# Varying an antibody against an ANTAR domain-containing protein

Our target was an ANTAR domain-containing protein from Actinomycetota: MSLTEELEATETESARVERWRAETLMRVGYDAASAAGLAARSDIDLHRAIELIEAGCPAETALRILL

The starting antibody Fv, with VH and VL each numbered sequentially, was: VH: EVQLVQSGAEVKKPGSSVKVSCKASGGSVNNPTSSWVRQAPGQGLEWMGVILIPAGNANYAQKFQGRVTITADESTSTAYMELSSLRSEDTAVYYCARKYKDEETGEYGDYWGQGTLVTVSS VL: NFMLTQPHSVSESPGKTVTISCTRSSGSIDIPTLQWYQQRPGSAPTTVIYDGSKRPSGVPDRFSGSIDSSSNSASLTISGLKTEDEADYYCQSFDVSVRQRVFGGGTKLTVL

Here is the predicted structure of the unmutated complex.
Amino acid sequence: MSLTEELEATETESARVERWRAETLMRVGYDAASAAGLAARSDIDLHRAIELIEAGCPAETALRILL
Amino acid sequence: EVQLVQSGAEVKKPGSSVKVSCKASGGSVNNPTSSWVRQAPGQGLEWMGVILIPAGNANYAQKFQGRVTITADESTSTAYMELSSLRSEDTAVYYCARKYKDEETGEYGDYWGQGTLVTVSS
Amino acid sequence: NFMLTQPHSVSESPGKTVTISCTRSSGSIDIPTLQWYQQRPGSAPTTVIYDGSKRPSGVPDRFSGSIDSSSNSASLTISGLKTEDEADYYCQSFDVSVRQRVFGGGTKLTVL
Repeated sequence: MSLTEELEATETESARVERWRAETLMRVGYDAASAAGLAARSDIDLHRAIELIEAGCPAETALRILL
Repeated sequence: EVQLVQSGAEVKKPGSSVKVSCKASGGSVNNPTSSWVRQAPGQGLEWMGVILIPAGNANYAQKFQGRVTITADESTSTAYMELSSLRSEDTAVYYCARKYKDEETGEYGDYWGQGTLVTVSS
Repeated sequence: NFMLTQPHSVSESPGKTVTISCTRSSGSIDIPTLQWYQQRPGSAPTTVIYDGSKRPSGVPDRFSGSIDSSSNSASLTISGLKTEDEADYYCQSFDVSVRQRVFGGGTKLTVL
């Protein structure tokens, strides 16, 4: 497997994880734009993101707390 | 190690209110939410609500909407739950809980208060 | 709204294995904050599993959690049962439709 193929395989797995993160965030109540923004940041903890929505935090405010 | 210490047991009459406190001590708590859960005698756990402490936002279970108020005082590291219009079926142990994240291990868990028995009797 | 259904009670002998199920009636069980709690008589609950399958420090490795997406259920498995495992066990998940946490009805584990 070439270096390029290894990098592409890694990006595909990273894209799958990011999609799962975004889908999970939407499932728990984030709108699509907020979910995509949070999912793209691997340093954002889904646990904490869900906890904020549970407390009734608006998505824009949650983004400000998390980012 | 963080400890959640709740106020003592209370005996209340129907129609009155109760306010239970939950003070965090013994360490730094870097978690912005505080939850409340109750358990009637011989029954299961029942989620009541949560507060986002910095913003003061609270969200309540539908069953308690209109009767419960959850507040917090950051300066004393204390959260409060007030339940009004008490009925005999509100007799329960009331718990506060806070999630934590261990920054070294990435592990999550909960701290729970010891529970506060509230008895509602005529 | 959804329900989390657990068996009311289970029993098993010391040294054996027990599995406690938690079935979610609607919406996905596979949410990062799915929790399992142990509650011994007279005590506050404690976390034994977080994120469906992870153990906090101090919880014996004989406790394990899993998710089965096809049945929309979570399972808590306790192997090598000890008498100190006798407790009530609760699963907990998040209800997006009303933005609330929901507990399962609880399972009393008896170790005979």

Every structure and every gain, loss or tie described here was computed rather than measured.

## Around target D45 and H47

We began in CDR-H3 with VH K101R, at a lysine that formed a salt bridge with target D45. Predicted affinity stayed about level. Arginine made the same bridge, which suggested that either positive side chain could serve this acidic loop residue. The starting sequence remained our working design.

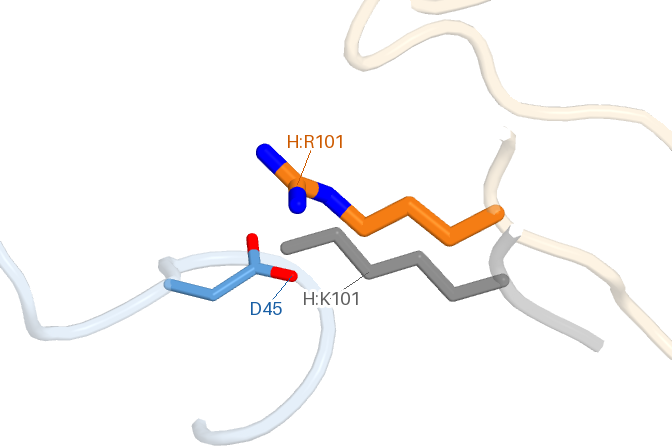
VH K101R beside target D45, with the old side chain in gray, the new one in orange and the target in blue. In every panel, a dashed line is a polar contact in that particular model; the discussion ignores those that don't recur across predictions.

The next candidate carried VL Q35L in CDR-L1, where the glutamine only grazed target H47. The score did not separate it from the working design, so glutamine stayed. Leucine found no lasting partner on the target, and although a few contacts shifted elsewhere, the position seemed too peripheral for this swap to matter.

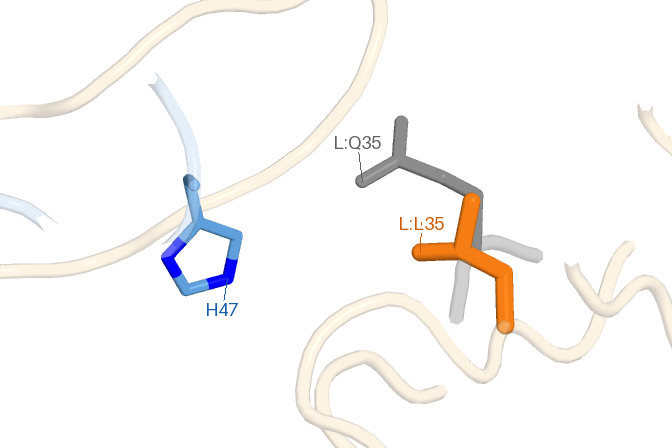
VL Q35L shown with target H47.

## The light chain along the target's helices

In CDR-L3, VL R99Y replaced an arginine that brushed target G29, I53 and E54. This was a predicted loss, and the change was dropped. The tyrosine candidate could not be placed reliably on the target, so its contacts offered no explanation.

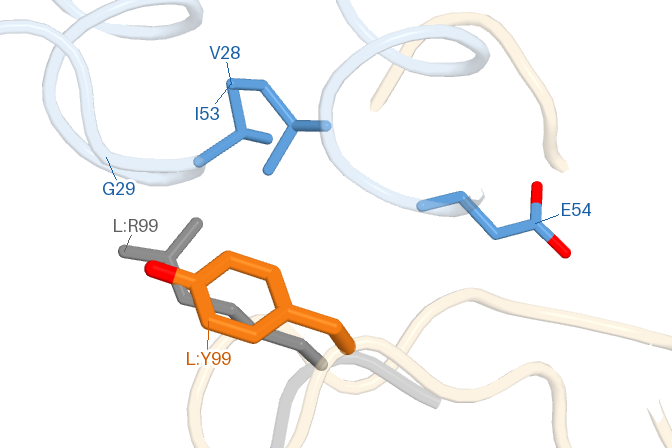
VL R99Y near target V28, G29, I53 and E54.

Back in CDR-L1, VL T33Q lengthened a side chain that rested against target H47 and I50. The result was a predicted tie, and threonine was retained. Glutamine still lay against target I50 but left H47 to touch and hydrogen-bond with E54. The new bond may simply have paid for the lost contact.

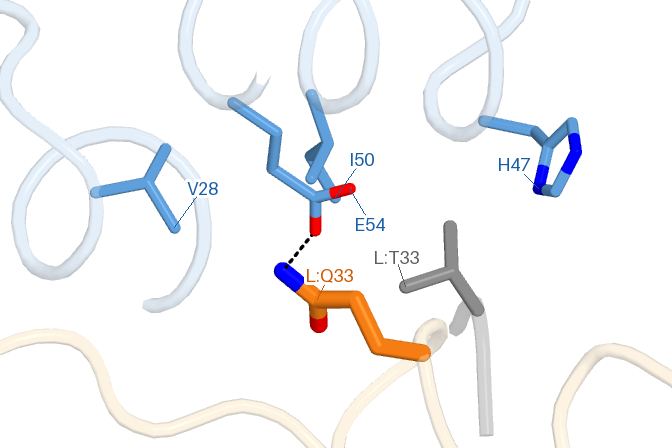
VL T33Q among target V28, H47, I50 and E54.

A little earlier in that loop came VL D30F. The aspartate had engaged target R27 through a backbone hydrogen bond. What would an aromatic ring do there?

Predicted affinity was much higher, and this candidate became the working design. Phenylalanine spread across target T24, R27, V28 and I50, while its neighbours VL S28 and I29 gained backbone hydrogen bonds to target R27. Covering this largely nonpolar helical surface probably outweighed two apparent costs: VL P32 lost contact with target I50, and VL R24 came close to the similarly charged target R27.

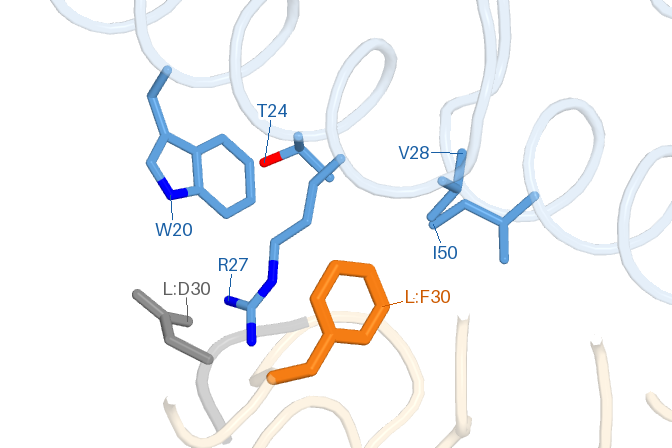
VL D30F with target W20, T24, R27, V28 and I50.

## The acidic residues: target D45, E51 and E54

VH Y108S, in CDR-H3, replaced a tyrosine that hydrogen-bonded to target D45 and leaned on H47. The candidate was far inferior by the score and was set aside. No dependable model of its complex emerged. A plausible reading was that serine, despite its hydroxyl, was too short to do either of tyrosine's jobs.

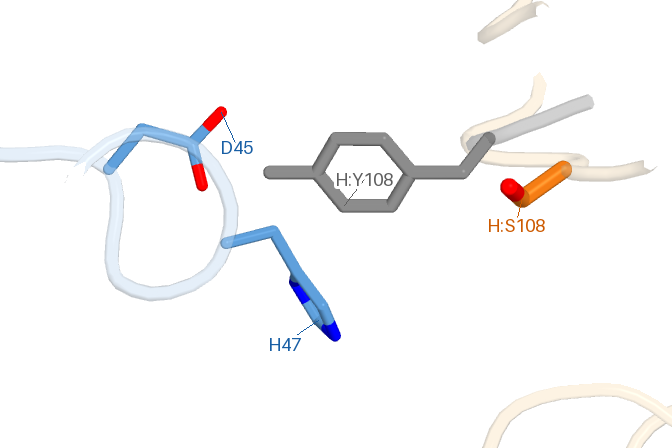
VH Y108S beside target D45 and H47.

In CDR-H1, VH N31D altered an asparagine that made a hydrogen bond to target E51. A large predicted loss followed, so asparagine stayed. Aspartate had nearly the same shape, but it lacked the amide hydrogen-bond donor and set a negative charge beside the glutamate. Repulsion was the likely cause, and new contacts from VH T33 to target E51 did not make up for it.

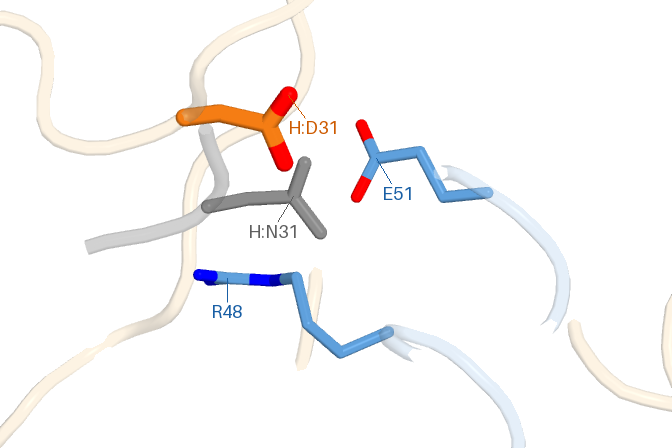
VH N31D near target R48 and E51.

VL F94Y added a hydroxyl to a CDR-L3 ring that sat against target V28, I50 and E54. Predicted affinity was far lower, and the working design kept phenylalanine. Tyrosine still touched target V28 and E54 but lost I50, and the backbone hydrogen bonds from VL S28 and I29 to target R27 disappeared. The hydroxyl may have been hard to accommodate, disturbing the neighbouring loop.

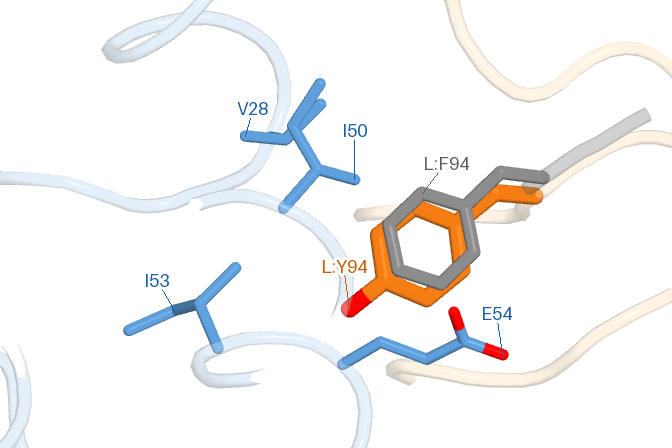
VL F94Y among target V28, I50, I53 and E54.

## The loop after target A55

The next candidate paired VH N57F with VH A58T in CDR-H2. The asparagine had only skimmed target A55, G56, C57 and P58, and the alanine had just reached target A55. Together they gave a predicted gain, and both entered the working design.

Phenylalanine lay along target G56, C57, P58 and T61, while the threonine's backbone hydrogen-bonded to that of target A55. Meanwhile, VL I29 and F94 lost some contacts. Glycine and proline often offer a good surface for an aromatic ring, and the backbone bond may have steadied the fit. Neither change was tried alone, however, so the credit belonged to the pair.

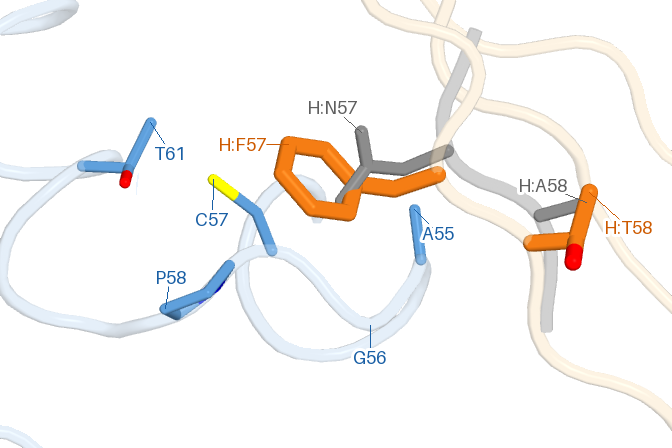
VH N57F and VH A58T with target A55, G56, C57, P58 and T61.

## CDR-L1 and the surface around target T24 and I50

VL F30V put a smaller hydrophobic side chain in place of the ring that covered target T24, R27, V28 and I50. By the score it was inferior, and it was not carried forward. Valine made only glancing contact with target R27, and VL S28 lost its backbone hydrogen bond there. Being nonpolar was apparently insufficient without the reach to span the patch.

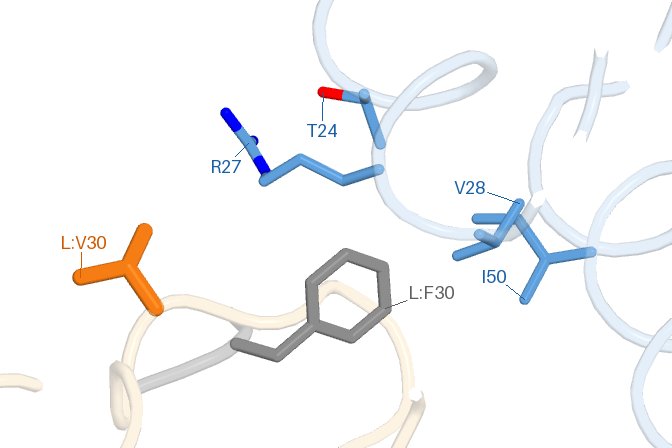
VL F30V beside target T24, R27, V28 and I50.

Two residues along, VL P32I replaced a proline that now touched target W20, T24 and I50. This candidate was superior by the score and took over as the working design. Isoleucine settled against target L46, H47 and I50. VL I29 regained its backbone hydrogen bond to target R27, although VL F30 gave up target I50. The branched side chain probably suited that helix better, and removing proline may also have let the loop adjust.

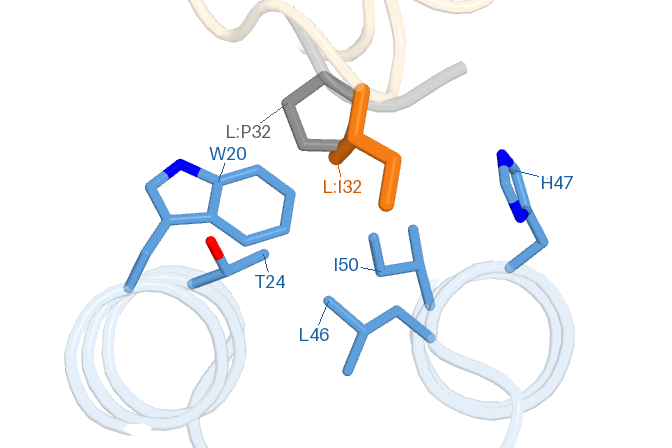
VL P32I among target W20, T24, L46, H47 and I50.

With isoleucine in place, VL F30D restored the starting residue where the ring contacted target T24, R27 and V28. Predicted affinity came out lower, so phenylalanine remained. Aspartate formed a salt bridge with target R27, but the ring's packing was gone, along with the backbone hydrogen bonds from VL S28 and I29. A charge pair seemed to be worth less here than a well-covered surface.

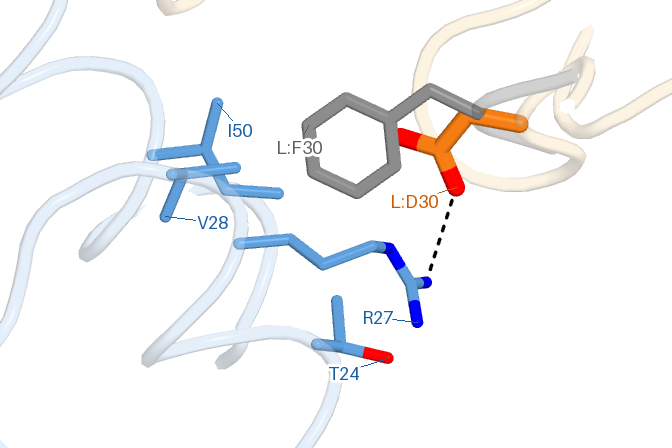
VL F30D with target T24, R27, V28 and I50.

Another candidate combined VL F30N and VL I32L. The phenylalanine had rested on target T24, R27 and V28, and the isoleucine on target L46, H47 and I50. The outcome was a predicted loss, and neither change was kept.

Leucine held all of isoleucine's partners and added target W20 and T24. Asparagine hardly engaged the surface, and the neighbouring backbone hydrogen bonds to target R27 vanished again. Given the other variants at VL position 30, losing the ring was the likelier cause, but leucine's own effect remained unknown.

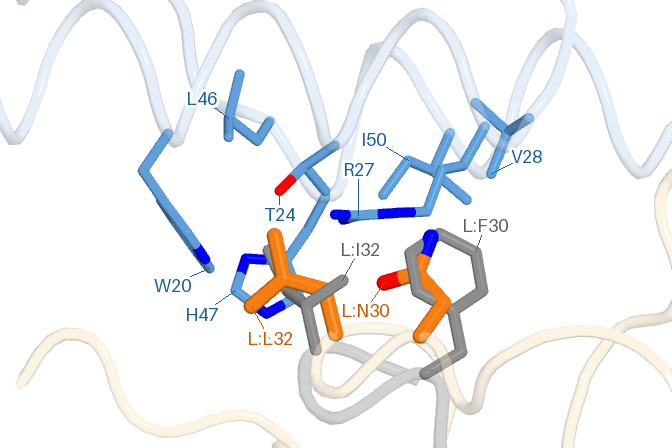
VL F30N and VL I32L with target W20, T24, R27, V28, L46, H47 and I50.

## From target L52 to C57

We returned to CDR-L3 with VL R99K, where the arginine lightly touched target I53, E54 and G56. Predicted affinity was essentially unchanged, and arginine stayed. Lysine merely grazed target I53, consistent with an edge position that tolerated either long, positive side chain.

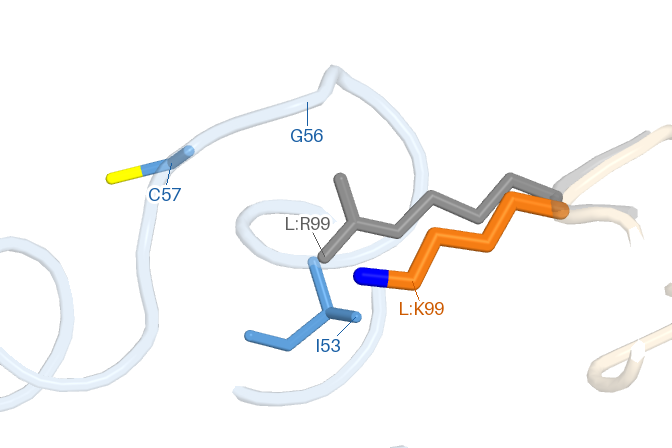
VL R99K near target I53, G56 and C57.

In CDR-H2, VH L52R replaced a leucine nestled against the target's own L52 and C57. The candidate was inferior by the score and was left behind. Arginine kept contact with target L52 but lost C57. VH N31 also lost its hydrogen bond to target E51, and VH F57 slipped off target G56. A long, charged side chain probably fitted this nonpolar spot poorly and unsettled its neighbours.

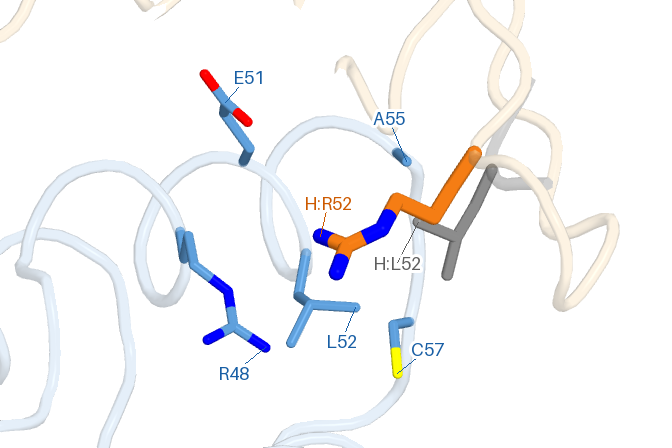
VH L52R among target R48, E51, L52, A55 and C57.

## The whole interface

The best design carried VL D30F, VL P32I, VH N57F and VH A58T. Its predicted affinity was far higher than that of the start, and its interface was modelled with confidence.

Its sequence was: VH: EVQLVQSGAEVKKPGSSVKVSCKASGGSVNNPTSSWVRQAPGQGLEWMGVILIPAGFTNYAQKFQGRVTITADESTSTAYMELSSLRSEDTAVYYCARKYKDEETGEYGDYWGQGTLVTVSS VL: NFMLTQPHSVSESPGKTVTISCTRSSGSIFIITLQWYQQRPGSAPTTVIYDGSKRPSGVPDRFSGSIDSSSNSASLTISGLKTEDEADYYCQSFDVSVRQRVFGGGTKLTVL

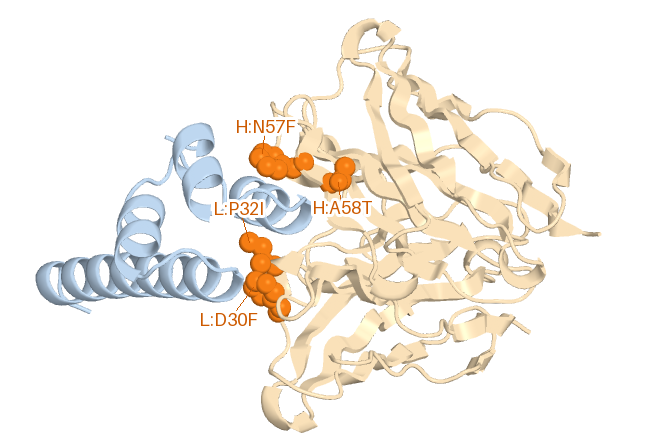
The final complex, with the target in pale blue, the binder in pale orange and the side chains that differ from the start as orange spheres.

So what did this target want? The predictions favored nonpolar coverage of its helices, with phenylalanine at VL 30 over target T24, R27 and V28, and isoleucine at VL 32 against target L46, H47 and I50. At VL 94, they preferred a ring without a hydroxyl. Around the target's C57 loop, they favored leucine at VH 52 and the pairing of VH F57 with T58.

Polar contacts accompanied that packing. The favored residues were an amide at VH 31 for target E51, tyrosine at VH 108 for target D45 and H47, and lysine or arginine at VH 101 for target D45. VL D51 and R101 also engaged target H47 and E54, respectively, but were never varied.

The predictions argued against smaller or polar residues at VL 30, serine at VH 108, a negative charge at VH 31, arginine at VH 52, and tyrosine at VL 94 or 99. A new hydrogen bond or salt bridge brought no predicted gain when the changed residue gave up packing to make it.